# Nanobody designs against an archaeal DUF4258 protein

The target, a DUF4258 domain-containing protein from Archaea or possibly one domain of it: MIIVVIISEHAKEQLVKSGITENEVIEAIKNCEIIFEEIDPRFGTKKYSKLPLGTKSLIVVWFINKNNEEEVITAYWRRNRKWEK

The starting nanobody (VHH): QVQLVESGGGSVQAGGSLRLSCAASGSVESIKIFGWFRQAPGKEREGVAALNLLIDIPYYADSVKGRFTVSLDNAKNTVYLQMNSLKPEDTALYYCAAALPATSPQLNKGVYNYWGQGTQVTVSA

Computed backbone of the complex, before any changes:
């Protein structure tokens, strides 16, 4: 089975406005650490993955949907703390 | 080990503002969540606001949402609670807290490892 990352058209538009590429989002979900999870009534287990990119990191928020697919909720840039690499 | 020192408490009339500060020292790189709690006389200590440092997301109790703002000054290892539109029911001893593991719910006092001494906020009608 091919594992598919779902990014809605609305989410794609918001990514462009924030200077975030779809490839960066896919990289964060597929290959990077989940740094936090929390229970959300709408999404079940909401997952936060971090892709480090120099002095800043991309945080991608995602969940496993009803079709067992990785689905993006949102993404945003975070400046690294001074003690982070 | 982490030490937390609050300041900025005081007396203010309803509708006023105060800014609380919490300076963290020691192993500050280990802190994953800062929290603000309050306790009025005869009541349980309740969560007011928290800042999850891993994901940069603040959390607020419904009773303070839109009036209080939590923030962090990374350079000074100091977390703030800006309290606007204060009401008499906000009168309490306010505590800063730090959690080393990032655990949900962030407003649950049980997930916090270190506590400050508290600073009194009094809001008169």

The site lies mostly on the target's strands, which present I35, F36, E37, E38, Y48, I59, Y76 and R78. Target R81, in a loop, and W83, in a helix, complete it. The nanobody approaches mainly through CDR2, with contributions from CDR1 and CDR3. Numbering is sequential along each chain, with no antibody scheme applied.

Every structure here is computed, and every statement about binding is a prediction from those structures. Each design makes one replacement in the binder and is compared with the working design, the best so far.

## CDR1 and target W83

E29R renders the binder more potent in the prediction. Both side chains rest against target W83, but arginine's positive charge may suit an aromatic face better than glutamate's negative one. Elsewhere, binder L53 trades its packing on target R81 for a backbone hydrogen bond to R78, binder D56 adds a salt bridge to R78, and binder S104 settles against target E38. E29R enters the working design.

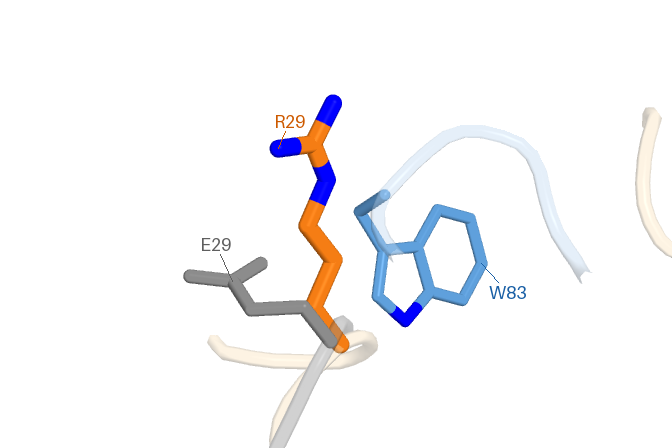
E29R beside target W83, with the old side chain in gray, the new one in orange and target residues in blue. The close-ups each come from a single predicted structure, whose polar contacts are dashed; a bond that most other predictions lack is treated as absent in the text.

## CDR2 and CDR3 along the target's strands

With L53F, in CDR2, the binder is predicted to grip the target less well. Leucine's backbone hydrogen bonds reach target R78 and R81, whereas phenylalanine keeps only the one to R78. Binder S104 also leaves target E38. The ring may disturb the loop's placement, so leucine stays.

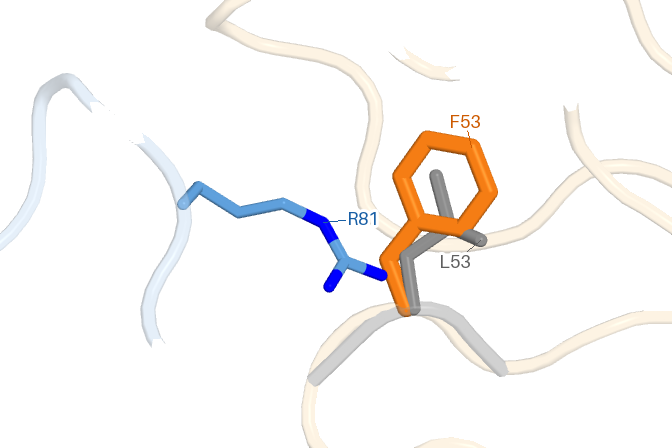
L53F with target R81.

N52Q, also in CDR2, is likely a setback. Either amide only grazes target F36, but with glutamine, binder S104 loses target E38 and binder Q106 loses F36. The longer side chain may act indirectly, by nudging CDR3. Asparagine stays.

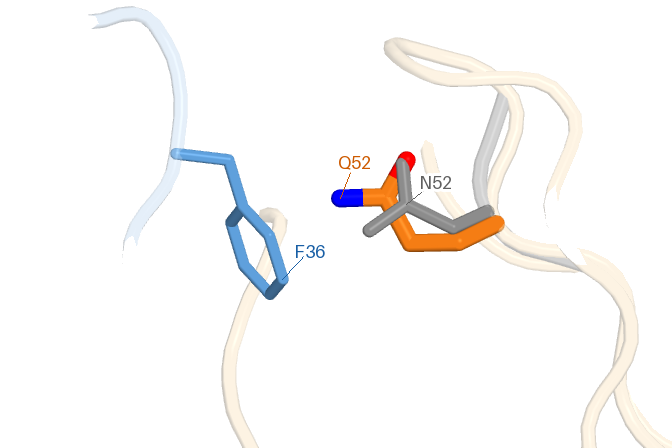
N52Q with target F36.

For Y59H, in CDR2, the predicted outcome is a loss of affinity. Tyrosine lies against target E38 and hydrogen bonds to it, while histidine, perhaps too short, makes no lasting contact with the target. Binder I55 also comes away from target I35. The replacement is dropped.

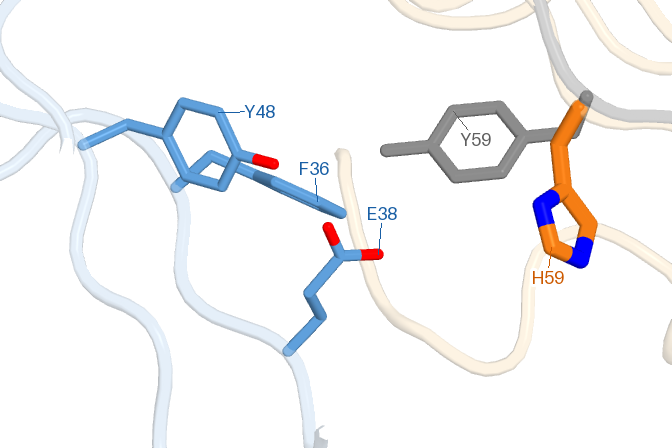
Y59H with target F36, E38 and Y48.

What A102S does, basically, is reduce predicted binding. This CDR3 position sits against target F36 as either alanine or serine, but binder S104 loses target E38. A hydroxyl may be poorly suited to this nonpolar contact, and alanine is retained.

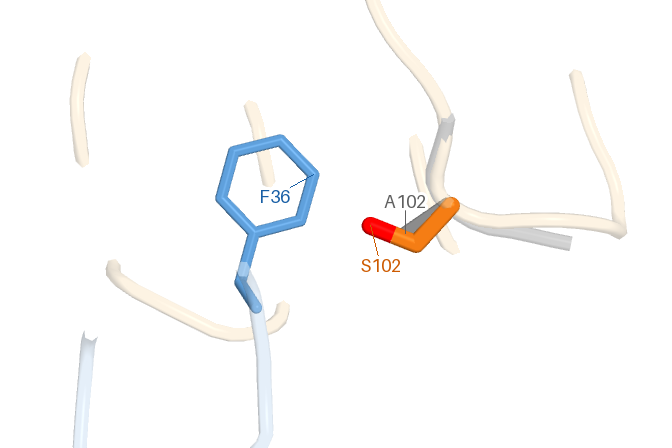
A102S with target F36.

L54K, in CDR2, renders the binder less potent in the model. Lysine keeps leucine's backbone hydrogen bond to target R78, and adds both packing on target I35 and a hydrogen bond to its backbone. These added contacts do not explain the decline. Leucine stays.

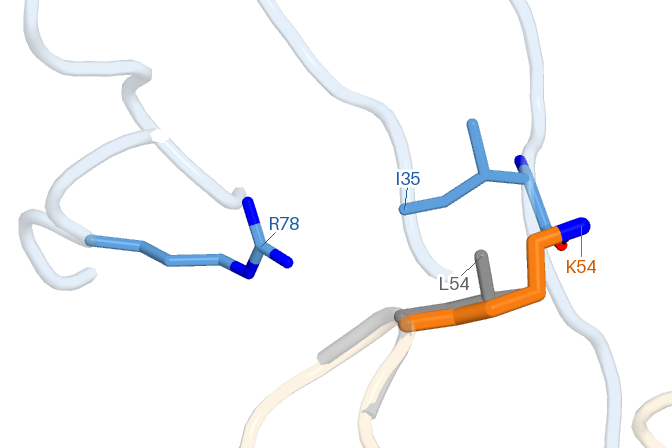
L54K with target I35 and R78.

With L53Y, the binder is expected to grip the target far worse. Tyrosine leans on target R81 and W83 but, like phenylalanine, keeps the backbone hydrogen bond to R78 and forfeits the one to R81. In CDR3, S104 and Q106 lose target E38 and F36, respectively. A ring here seems to compromise the wider fit, so L53 remains.

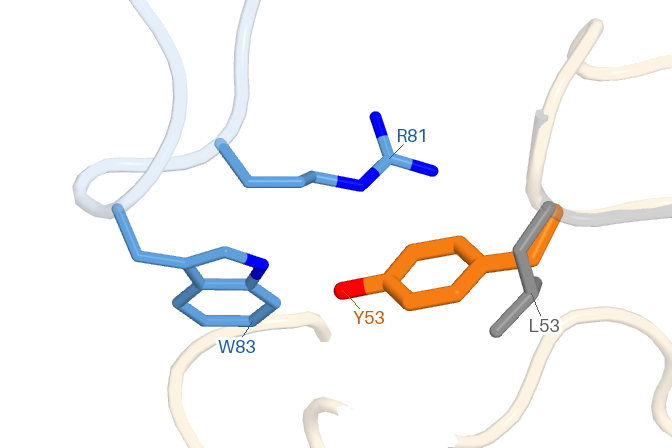
L53Y with target R81 and W83.

Y59W is likely a step backward. Tryptophan still covers target E38 but does not reproduce tyrosine's hydrogen bond. Together with the histidine result, this suggests that a ring is insufficient without a donor positioned to reach the carboxylate. Tyrosine is kept.

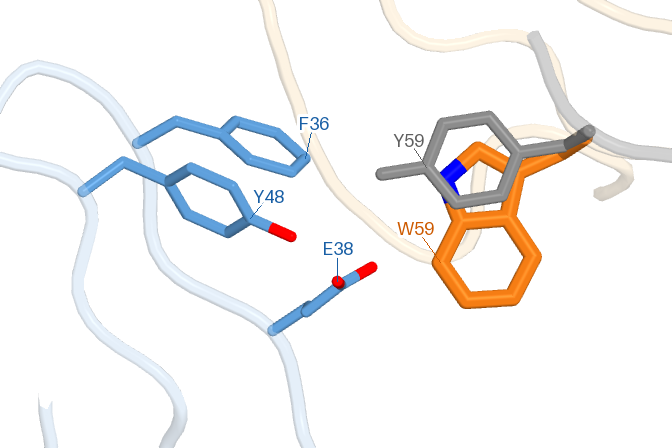
Y59W with target F36, E38 and Y48.

## Around target F36

For Q106V, in CDR3, the predicted outcome is a gain of affinity. Valine packs against target F36 as glutamine does, and binder S104 gains a hydrogen bond to the backbone of target E37. A compact, nonpolar side chain plausibly suits the phenyl ring and lets the loop settle against the strand. Q106V joins E29R in the working design.

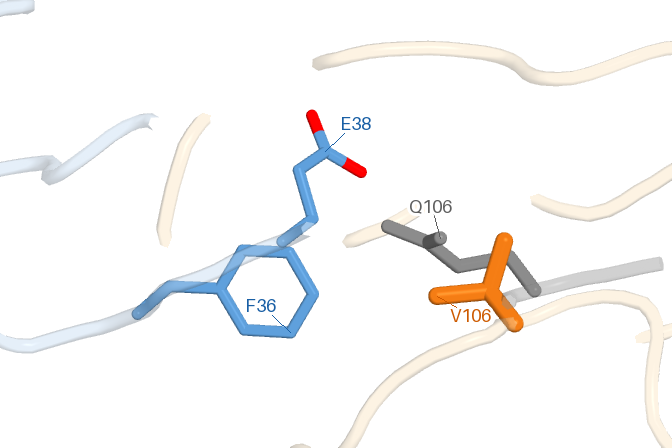
Q106V with target F36 and E38.

What N52P does is sharply reduce predicted binding. The position still only brushes target F36, but binder L53 loses its backbone hydrogen bond to target R78, D56 its salt bridge to R78, and A102 its contact with F36. Binder I57 and N74 newly meet target Y76 and R81, respectively. Proline restricts the backbone and may reshape CDR2. With glutamine also unfavorable, N52 appears to support the surrounding loops, and it stays.

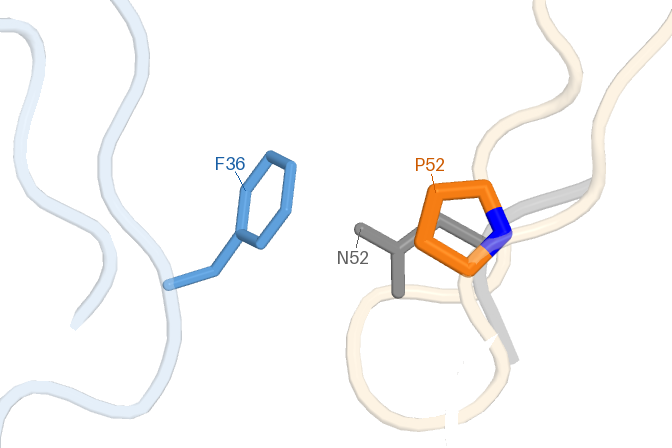
N52P with target F36.

A102S, now alongside V106, renders the binder less potent in the prediction. Alanine sits firmly on target F36, whereas serine only skims I35 and F36. Binder S104 loses its contacts with target E37 and E38, and V106 leaves F36. In both backgrounds, the hydroxyl seems to unsettle CDR3. Alanine stays.

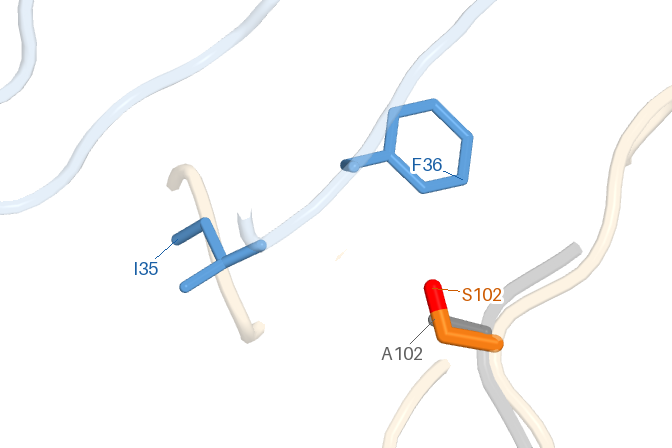
A102S with target I35 and F36.

With T103F, in CDR3, the binder is predicted to grip the target about as well as before. Threonine and phenylalanine both make only glancing contact with target F36, so the added ring apparently finds little surface to cover. The working design keeps threonine.

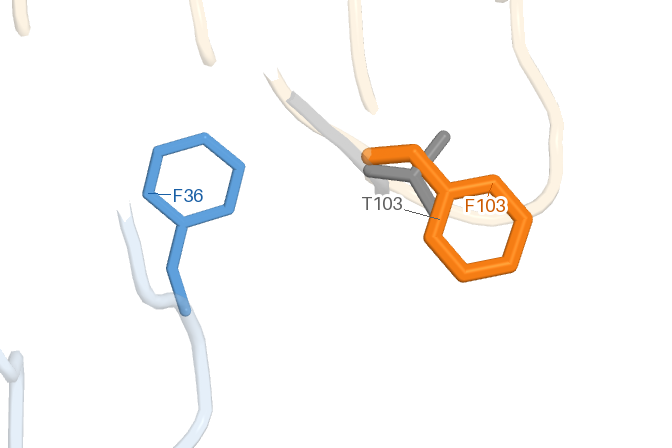
T103F with target F36.

## The charged flanks and the nonpolar patch

Y59E is likely a major setback. Tyrosine's hydrogen bond and packing give way to a negative charge close to target E38, itself negative. Repulsion on top of the lost bond may explain why this costs more than histidine or tryptophan, even though binder L54 gains contact with target I35. Tyrosine remains.

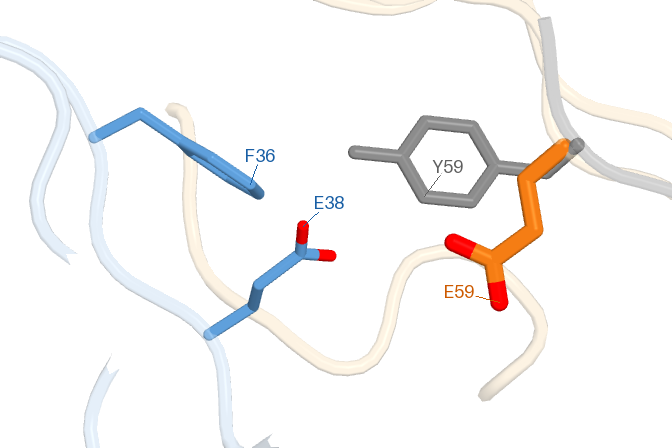
Y59E with target F36 and E38.

For D56W, in CDR2, the predicted outcome is a loss of affinity. Aspartate packs on target R78 and forms salt bridges with R78 and R81, while tryptophan offers only packing, on target I59 and R78. Binder L53 loses both backbone hydrogen bonds, and V106 loses target F36. New contacts from binder L53 and N74 to target R81, and from binder I57 to target Y76, apparently cannot replace the polar network. Aspartate stays.

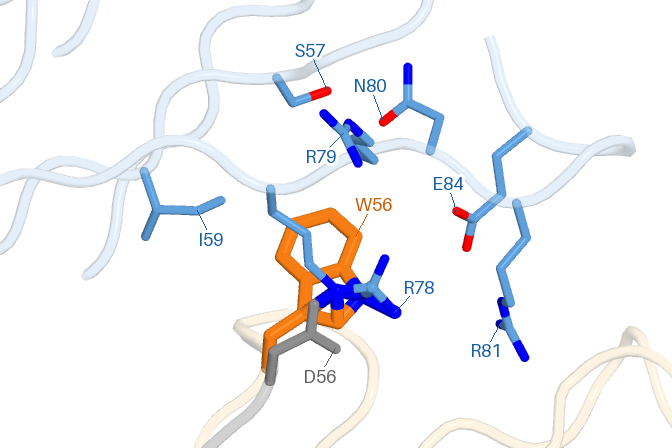
D56W with nearby target residues, including I59, R78 and R81.

What I55Y does, basically, is greatly reduce predicted binding. In CDR2, isoleucine nestles against target I35, F36 and Y48, with a backbone hydrogen bond to Y76. With tyrosine, the model finds no reliable bound arrangement, so no new contacts can be assigned. The ring may be too bulky for this patch, and isoleucine is retained.

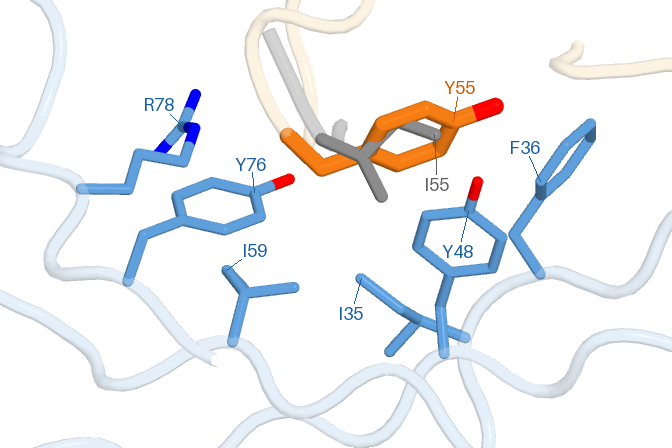
I55Y with target I35, F36, Y48, I59, Y76 and R78.

T103I renders the binder neither more nor less potent in the model. Isoleucine, like threonine and phenylalanine, scarcely reaches target F36. Position 103 seems peripheral and tolerant of different shapes. Threonine stays.

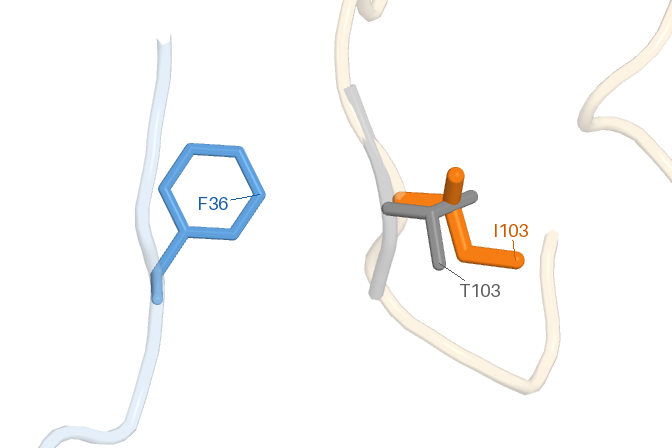
T103I with target F36.

With I57V, in CDR2, the binder is expected to grip the target about the same. In the working design, isoleucine only grazes target Y76, and valine is similarly marginal against Y48 and Y76. Removing one carbon probably sacrifices little. The replacement is not carried forward.

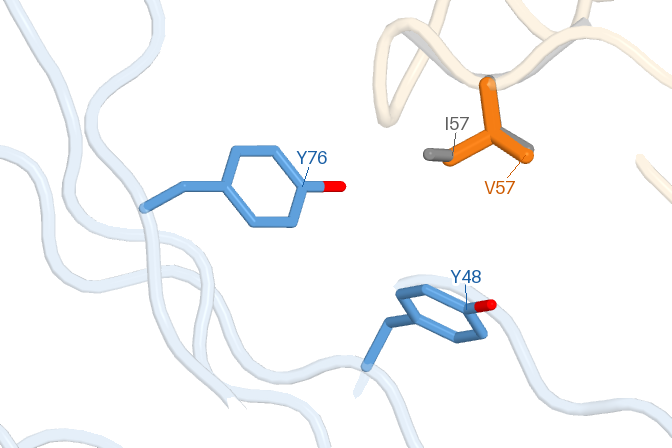
I57V with target Y48 and Y76.

I55M is likely a setback. Methionine preserves isoleucine's contacts with target I35, F36, Y48 and Y76 and also reaches target I59, while binder I57 gains packing on Y48 and Y76. The contacts do not account for the loss, though a flexible chain may cost more to hold in place than a compact, branched one. Isoleucine stays.

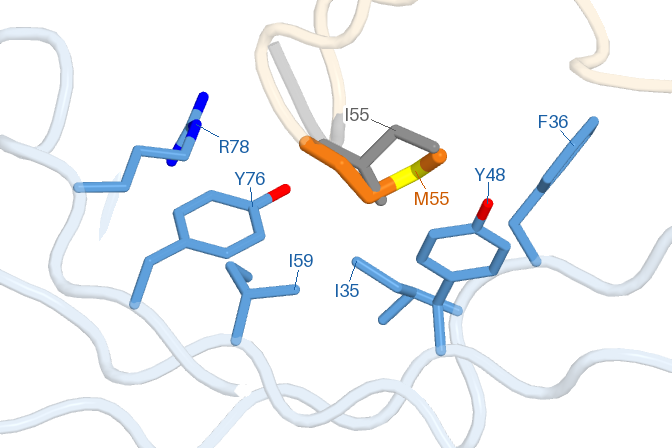
I55M with target I35, F36, Y48, I59, Y76 and R78.

## The whole interface

The best design carries E29R and Q106V: QVQLVESGGGSVQAGGSLRLSCAASGSVRSIKIFGWFRQAPGKEREGVAALNLLIDIPYYADSVKGRFTVSLDNAKNTVYLQMNSLKPEDTALYYCAAALPATSPVLNKGVYNYWGQGTQVTVSA

It is predicted to bind far better than the starting nanobody, and its interface is modelled with confidence.

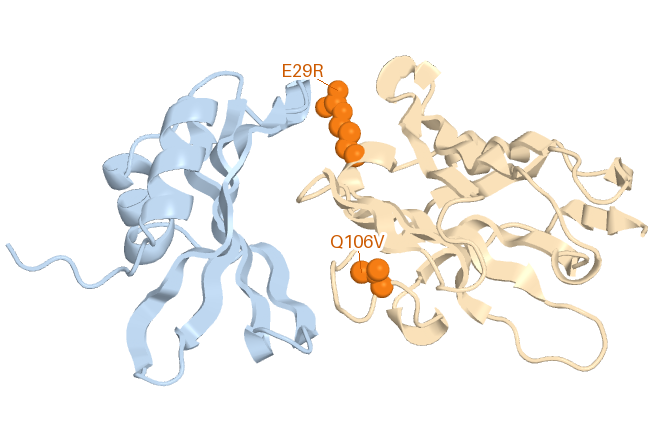
The final complex, with the target in pale blue, the binder in pale orange and the side chains that differ from the start as orange spheres.

The predictions favor compact, nonpolar side chains on the patch around target F36. Binder I55 covers target I35, F36 and Y48 while its backbone bonds to Y76, and binder A102 and V106 close in on F36. Binder S104 lies against target F36 and E38 and hydrogen bonds to the backbone of E37.

On the flanks, they favor specific partners: tyrosine at binder position 59 to hydrogen bond with target E38, aspartate at 56 to pair with target R78 and R81, and arginine over glutamate at 29, against target W83. Leucine at 53 preserves backbone hydrogen bonds to both target arginines, and binder N52 and L54 are preferred to the alternatives tried. Positions 57 and 103 tolerate the replacements tried, without predicted benefit.

The predictions argue against aromatic rings at binder positions 53, 55 and 56, proline or glutamine at 52, serine at 102, and a negative charge facing target E38. Extra contacts alone are no guide, since L54K and I55M both add them and both lower predicted binding.